User: The target is the phosphatase-like domain-containing, beta-lactamase hydrolase-like protein from Alphaproteobacteria.

Target sequence: MDDRSLTPDFSVSPQLEPADLGVAARQGYRTIIINRPDGEGDQPGAAEMSEAGRRHGLNVRYVPVNCGEITDSELAAFQEVALNLPGPILAYCRTGTRSAMLWALSQAGHLSTDAILSTAKQAGYDLEGLRPRLDAMSPAVAGTGQGALHG

Starting minibinder: GIERLKEFLKVLEEFEEKIENTELTAEAFKKIMKEIKKEVKKYLPNSNLKYLFKDSRRGNFELEEARRFWLLTLVRVFKRRVIAEIREELRQ

Predicted complex (target, then binder):
Amino acid sequence: MDDRSLTPDFSVSPQLEPADLGVAARQGYRTIIINRPDGEGDQPGAAEMSEAGRRHGLNVRYVPVNCGEITDSELAAFQEVALNLPGPILAYCRTGTRSAMLWALSQAGHLSTDAILSTAKQAGYDLEGLRPRLDAMSPAVAGTGQGALHG
Amino acid sequence: GIERLKEFLKVLEEFEEKIENTELTAEAFKKIMKEIKKEVKKYLPNSNLKYLFKDSRRGNFELEEARRFWLLTLVRVFKRRVIAEIREELRQ
Repeated sequence: MDDRSLTPDFSVSPQLEPADLGVAARQGYRTIIINRPDGEGDQPGAAEMSEAGRRHGLNVRYVPVNCGEITDSELAAFQEVALNLPGPILAYCRTGTRSAMLWALSQAGHLSTDAILSTAKQAGYDLEGLRPRLDAMSPAVAGTGQGALHG
Repeated sequence: GIERLKEFLKVLEEFEEKIENTELTAEAFKKIMKEIKKEVKKYLPNSNLKYLFKDSRRGNFELEEARRFWLLTLVRVFKRRVIAEIREELRQ
């Protein structure tokens, strides 16, 4: 399993397989977020992954995010799940990039843009393209008053 | 027992204060990570914690803000576990 921690409480991964969910549970993850939409590529579907995770006592939630610019609706759905379920969280898509972008956007207003992008880079994700959006969000939109999402 | 968990919670709170009030150079970050690992092993000797510390050795965060955020989040993960165990023991 190729999980990459953005914080001690939130990690991302490329595509997972059902067998990885047992490994994730043993490593201490409590919640799995599926950011890869059903029908995108040849993958286990969200229902199959959810059932596999439940067999290991994991909370599993399907929060699909399409390729391209992450919409406000997609971000809000992600934040609702991440705020209401226990960490540590492991989120995945095809490469982990969309999951890392969701984390980064959720930190706007709680961490500086430089700290967000530096942290993502340390985990192996170059998210410099998000800089204008992170800068625009910092004063108001990402500052929901709920604090940093699982760090 | 519950007394040992309360002691550990106090140790974790002392780490939070230290992290908030220390200039977190790369070397200070590594030293504090080592200290946290030592205390966690002392109070939770049977825990498999390698995954919680794995990225700290590979991550020379360039920014002090990122180093502080990582350490505070790590301590808060442990505090959450200790608080949950205290609550469980109080229900018995």

All structures and changes in binding here are predictions, not measurements.

What happens with binder threonine 73 to lysine and valine 77 to isoleucine?

Advisor: Both original residues, in binder helix 4, rest on target Pro8; Thr73 also meets target Gly151, and Val77 target Asp9. The mutant ranks far lower. It docks differently, with Lys73 hydrogen bonding to the Pro8 backbone and Ile77 against target Thr7 and Pro8. The larger side chains may not fit the original arrangement, though either could be responsible.

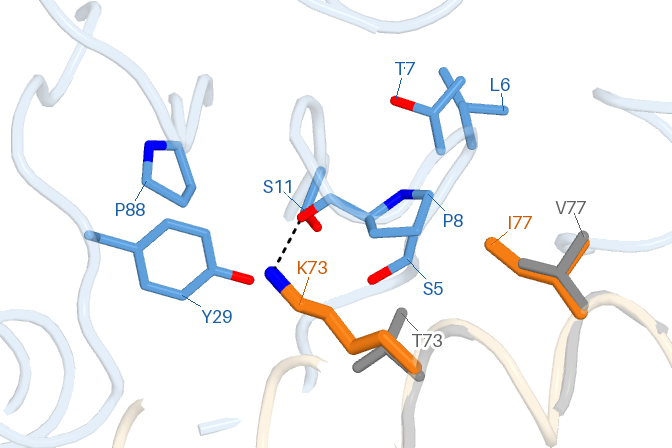
Threonine 73 to lysine and valine 77 to isoleucine near target Thr7 and Pro8, with the old binder laid onto the new pose (old side chains gray, new orange, target blue). Throughout, dashed lines are the polar contacts of just the one model drawn; the text follows the consensus of the predictions, so the two can differ.

User: What about glutamate 62 to tyrosine with glutamate 65 to asparagine?

Advisor: Binder Glu62 only grazes target Ser118, while binder Glu65 lies against target Leu111 and Ala115 and hydrogen bonds to the side chain and backbone of Ser112. This pair is expected to reduce affinity sharply. No reliable pose emerges, so the new contacts are unknown, but the shorter asparagine may fail to reach Ser112.

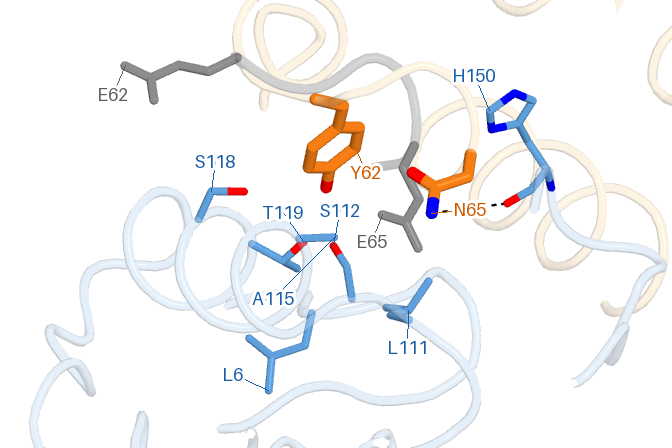
Glutamate 62 to tyrosine and glutamate 65 to asparagine, with target Leu111, Ser112, Ala115 and Ser118.

User: And glycine 59 to asparagine with glutamate 65 to proline?

Advisor: Gly59, in the binder's loop, has no lasting target contact, whereas Glu65 holds target Ser112. The mutant ranks much lower. Asn59 finds no partner, Pro65 only brushes target Ala115, and binder Leu63 loses Ala115. Proline cannot reproduce glutamate's hydrogen bonds, and the two results at position 65 suggest that those bonds matter.

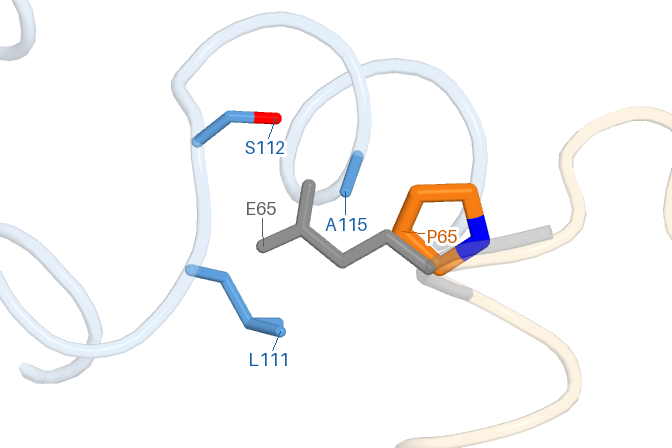
Glutamate 65 to proline beside target Leu111, Ser112 and Ala115.

User: How do leucine 63 to phenylalanine and arginine 80 to lysine fare?

Advisor: Binder Leu63 sits against target Asp114 and Ala115. Binder Arg80 forms a salt bridge with target Asp9 and a hydrogen bond to the Gly87 backbone. Predicted affinity is about unchanged. Phe63 exchanges Ala115 for target Ser118, and Lys80 keeps only the salt bridge. Both replacements preserve the side chain's character, which may be enough.

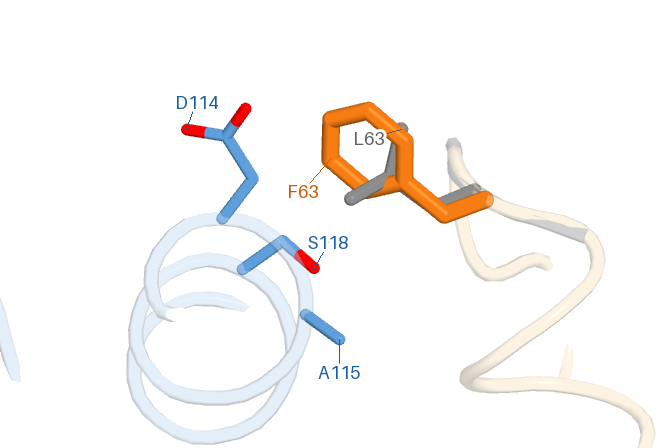
Leucine 63 to phenylalanine with target Asp114, Ala115 and Ser118.

User: What of tyrosine 51 to glutamine and alanine 66 to glycine?

Advisor: Tyr51, in binder helix 3, leans on target Gln27, and binder Ala66 just reaches target Thr119. This mutant ranks about level with the running best. Gln51 keeps Gln27 and adds a hydrogen bond to target Tyr29, while Gly66 makes no steady contact. The aromatic ring at 51 appears dispensable.

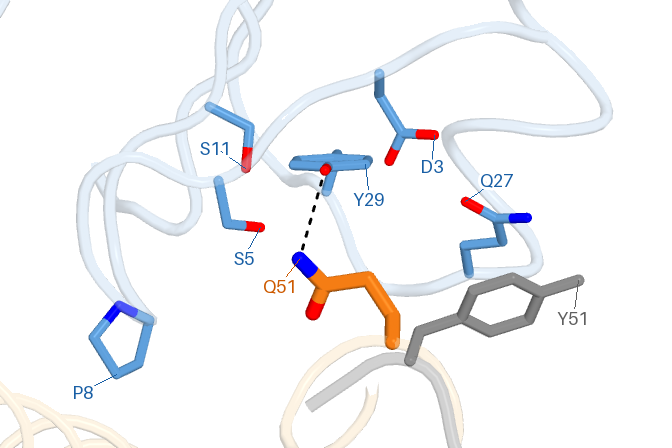
Tyrosine 51 to glutamine near target Gln27 and Tyr29.

User: What do asparagine 60 to histidine and alanine 66 to isoleucine do?

Advisor: Binder Asn60 and Ala66 make only glancing contact with target Gln122 and Thr119, respectively. The ranking hardly moves. His60 bonds to Gln122 through its backbone and Ile66 meets target Ala115, but binder Val77 loses target Pro8. The gains and the loss may cancel.

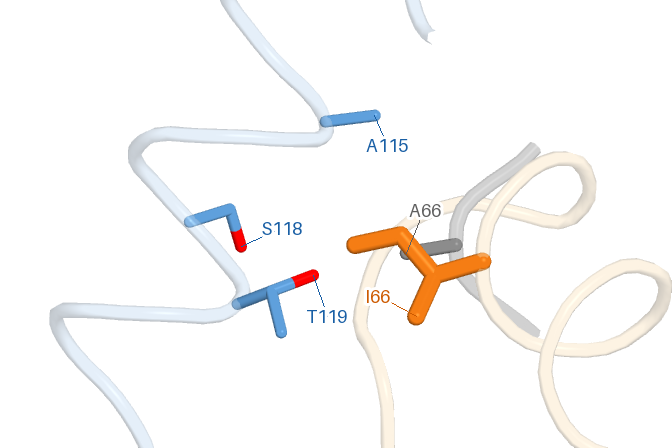
Alanine 66 to isoleucine with target Ala115, Ser118 and Thr119.

User: And alanine 66 to threonine with phenylalanine 69 to tyrosine?

Advisor: Binder Ala66 skims target Thr119, and binder Phe69 nestles among target Thr7, Leu111 and Gly151. Expected affinity stays much the same. Tyr69 adds hydrogen bonds to target Gln107 and the Gly151 backbone, while Thr66 lightly touches target Ala115 and Thr119. The contacts do not explain why the added bonds bring no gain.

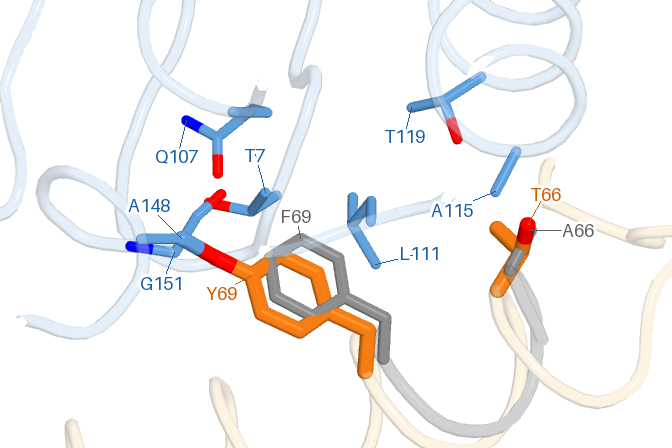
Alanine 66 to threonine and phenylalanine 69 to tyrosine, with target Thr7, Gln107, Leu111 and Ala115.

User: What about tyrosine 51 to glutamate and leucine 63 to arginine?

Advisor: Binder Tyr51 contacts target Gln27, and binder Leu63 covers target Asp114 and Ala115. The mutant ranks far lower, and its placement on the target is uncertain. Both positions accept uncharged replacements in earlier mutants, so the cost of partly burying a charge at either is a plausible cause.

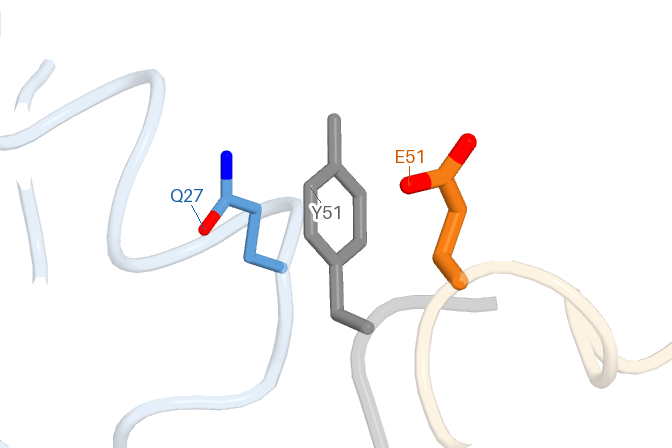
Tyrosine 51 to glutamate beside target Gln27, with the mutant laid onto the earlier design's pose.

User: How about glycine 59 to leucine and phenylalanine 61 to tyrosine?

Advisor: In the binder's loop, Gly59 has no regular partner and Phe61 lies on target Thr119 and Gln122. No real change in affinity is expected. Tyr61 keeps both contacts and Leu59 merely grazes Gln122, so the interface probably gains little.

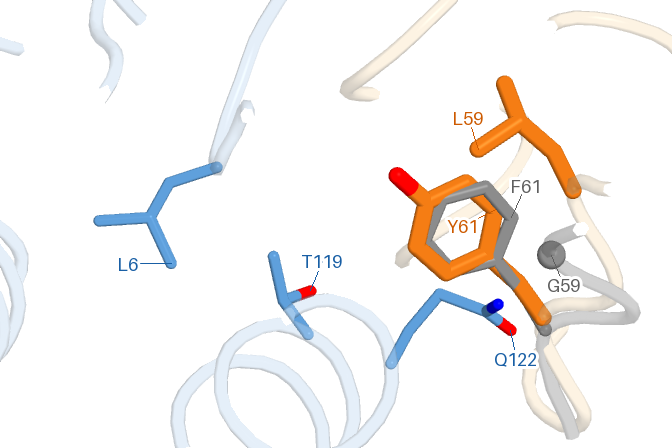
Glycine 59 to leucine and phenylalanine 61 to tyrosine near target Thr119 and Gln122.

User: What follows from phenylalanine 69 to glutamine and leucine 74 to isoleucine?

Advisor: Binder Phe69 touches target Thr7, Leu111 and Gly151, and binder Leu74 rests on target Pro8. These replacements are expected to reduce affinity greatly. There is no dependable pose to inspect. Losing the ring's broad nonpolar surface is a likely cause, although isoleucine's different branching could contribute.

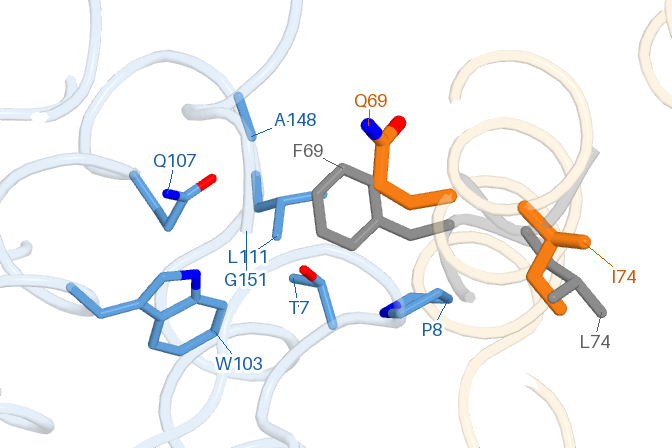
Phenylalanine 69 to glutamine and leucine 74 to isoleucine, with target Thr7, Pro8, Leu111 and Gly151.

User: And glycine 59 to methionine with phenylalanine 69 to tyrosine?

Advisor: Binder Gly59 again lacks a partner, while Phe69 sits by target Thr7, Leu111 and Gly151. The mutant ranks higher and replaces the starting design as the running best, carrying both replacements forward. Tyr69 stays on Thr7 and Leu111 and hydrogen bonds to target Gln107; Met59 brushes target Gln122. A ring with a polar tip plausibly suits this site, but Tyr69 gives no gain alongside Thr66, so the credit belongs to the pair.

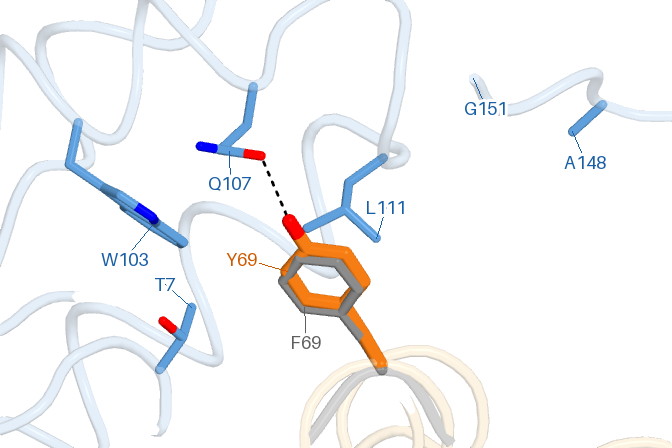
Phenylalanine 69 to tyrosine with target Thr7, Gln107 and Leu111.

User: From there, what do tyrosine 51 to valine and arginine 80 to lysine do?

Advisor: Binder Tyr51 now spans target Gln27, Gly28 and Tyr29, and Arg80 still holds target Asp9 and Gly87. The rank is essentially unchanged. Val51 keeps its neighbors, adds target Pro88 and makes a backbone-to-backbone hydrogen bond with Gln27. Lys80 disengages and binder Val77 loses target Pro8, but binder Leu52 and Lys54 pick up target Pro88 and Ser5, respectively. Gains along helix 3 may offset losses along helix 4.

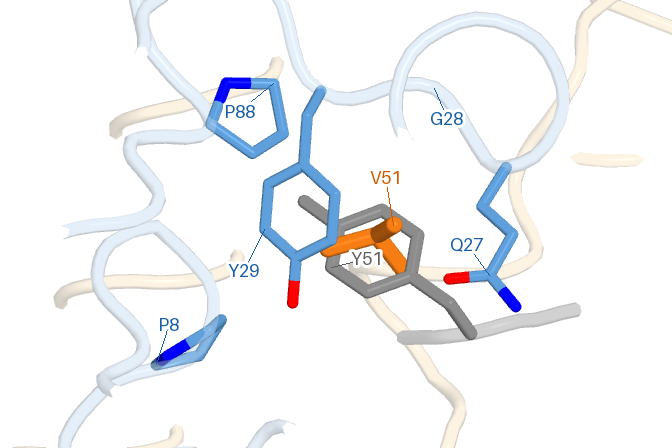
Tyrosine 51 to valine near target Gln27, Gly28, Tyr29 and Pro88.

User: What about threonine 73 to isoleucine and alanine 84 to glutamate?

Advisor: In the running best, Thr73 touches only target Pro8, and Ala84 has no stable contact. This pair is expected to enhance affinity, and both replacements join the running best. Ile73 fits among target Thr7, Pro8, His150 and Gly151, and Glu84 forms a salt bridge with target Arg30. Binder Arg76 also gains hydrogen bonds to the backbone of target Ala148 and Leu149. Wider nonpolar packing and the new charge pair could both contribute.

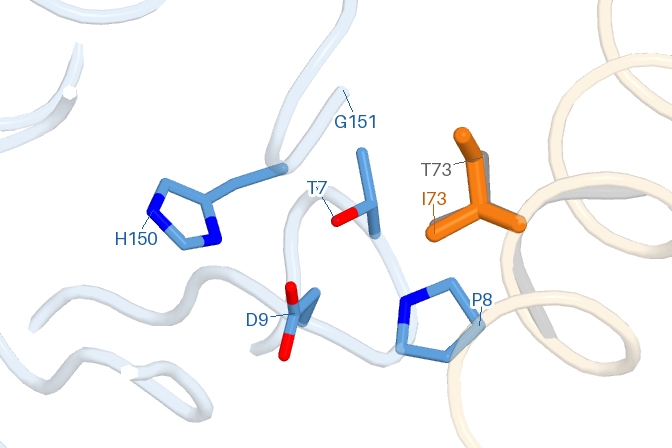
Threonine 73 to isoleucine with target Thr7, Pro8, His150 and Gly151.

User: How do glutamate 62 to valine and valine 77 to threonine fare?

Advisor: Binder Glu62 has no steady partner here, while Val77 lies on target Pro8 and Asp9. The mutant ranks far lower. Val62 meets target Gln122 and helix 3 gains bonds to target Ser5, but Thr77 leaves Pro8 and scarcely reaches Asp9. Binder Asn60, Ile73 and Arg76 lose target Gln122, His150 and Ala148, respectively. Swapping a methyl for a hydroxyl at 77 may loosen the packing, though Val62 could share the blame.

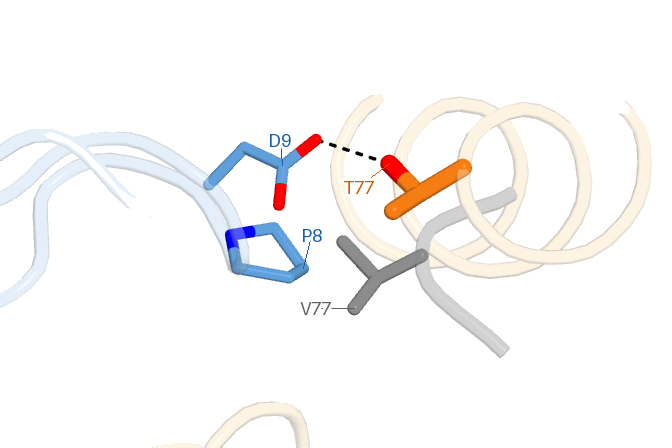
Valine 77 to threonine beside target Pro8 and Asp9.

User: And phenylalanine 61 to glycine with valine 77 to threonine?

Advisor: Binder Phe61 now rests on target Gln122, and Val77 on target Pro8 and Asp9. The combination is expected to reduce affinity. Gly61 and Thr77 keep only faint contact with Gln122 and Asp9, and binder Leu52, Asn60 and Glu65 each lose a contact, despite new bonds to target Ser5. A second drop with Thr77 suggests that a polar hydroxyl suits this position poorly.

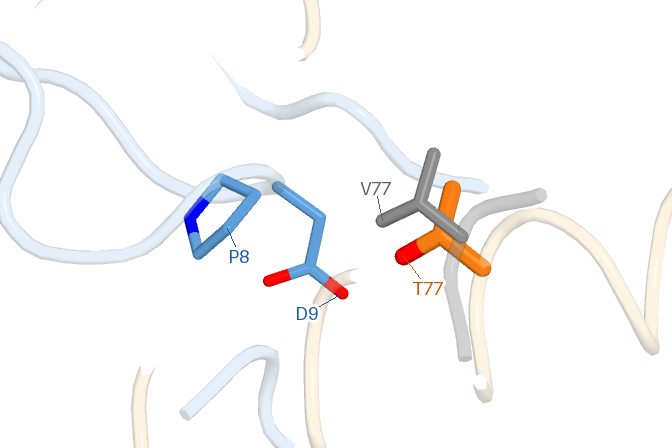
Valine 77 to threonine in this mutant, with target Pro8 and Asp9.

User: What do tyrosine 69 to threonine and glutamate 84 to glutamine do?

Advisor: Binder Tyr69 lies on target Thr7, Leu111 and Gly151 and hydrogen bonds to Gln107, while binder Glu84 pairs with target Arg30. The mutant ranks far lower than the running best. The pose shifts, Thr69 keeps only Leu111, and Gln84 loses the salt bridge. Binder Ile73 and Arg76 also give up contacts near the target's C-terminus. The missing ring, the missing charge or both may be responsible.

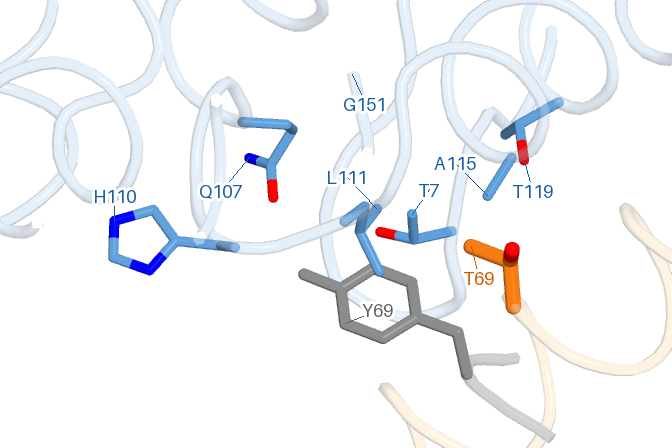
Tyrosine 69 to threonine with target Thr7, Gln107, Leu111 and Gly151.

User: What about phenylalanine 61 to glycine with leucine 74 to alanine?

Advisor: Binder Phe61 and Leu74 contact target Gln122 and Pro8, respectively. This mutant ranks about even with the running best and is not carried forward. Gly61 skims Gln122, and Ala74 still reaches Pro8. Some other contacts with those two target residues go, while bonds to target Asp3 and Ser5 appear. Neither large side chain seems essential, which points further to Thr77 as the cause of the drop when it accompanies Gly61.

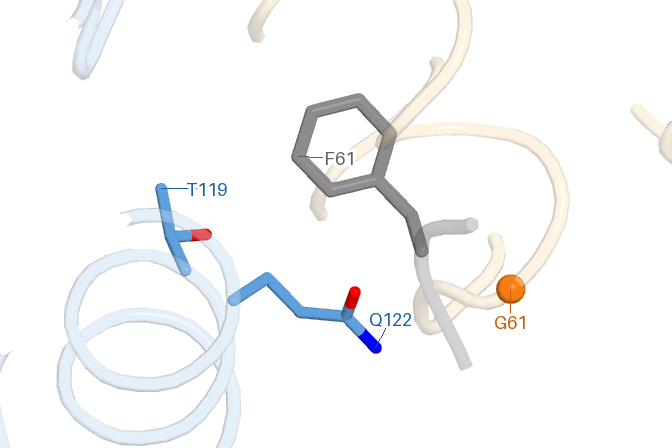
Phenylalanine 61 to glycine near target Thr119 and Gln122.

User: Which design is best overall, and what does this target want from a binder?

Advisor: The best design carries glycine 59 to methionine, phenylalanine 69 to tyrosine, threonine 73 to isoleucine and alanine 84 to glutamate. It ranks higher than the start, with a confidently predicted interface.

Final sequence: GIERLKEFLKVLEEFEEKIENTELTAEAFKKIMKEIKKEVKKYLPNSNLKYLFKDSRRMNFELEEARRYWLLILVRVFKRRVIEEIREELRQ

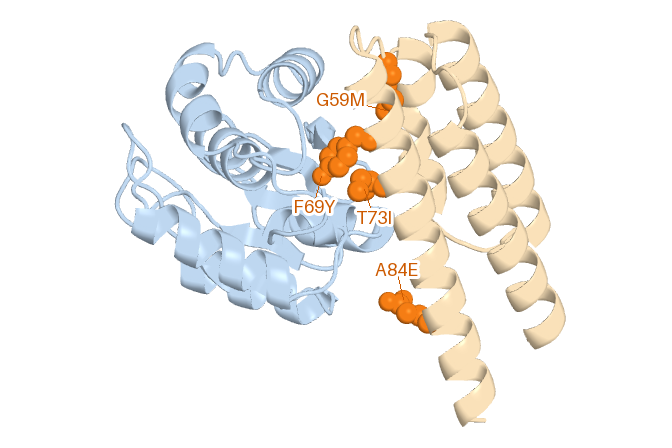
The final complex, with the target pale blue, the binder pale orange and the changed side chains as orange spheres.

The predictions favor a nonpolar face on binder helix 4 around target Thr7 and Pro8: an aromatic ring at 69, isoleucine at 73, valine at 77 and Trp70, which is never varied. Charged binder residues flank it, with Glu65 bonding to target Ser112, Arg76 to the target's C-terminal backbone, Arg80 to target Asp9 and Glu84 to target Arg30. Binder positions 51, 61, 63 and 66 tolerate some uncharged alternatives.

Because replacements come in pairs, individual blame is an inference. Still, the predictions disfavor losing Glu65 or the ring at 69, as well as introducing threonine at 77, Lys73 together with Ile77, or Glu51 together with Arg63.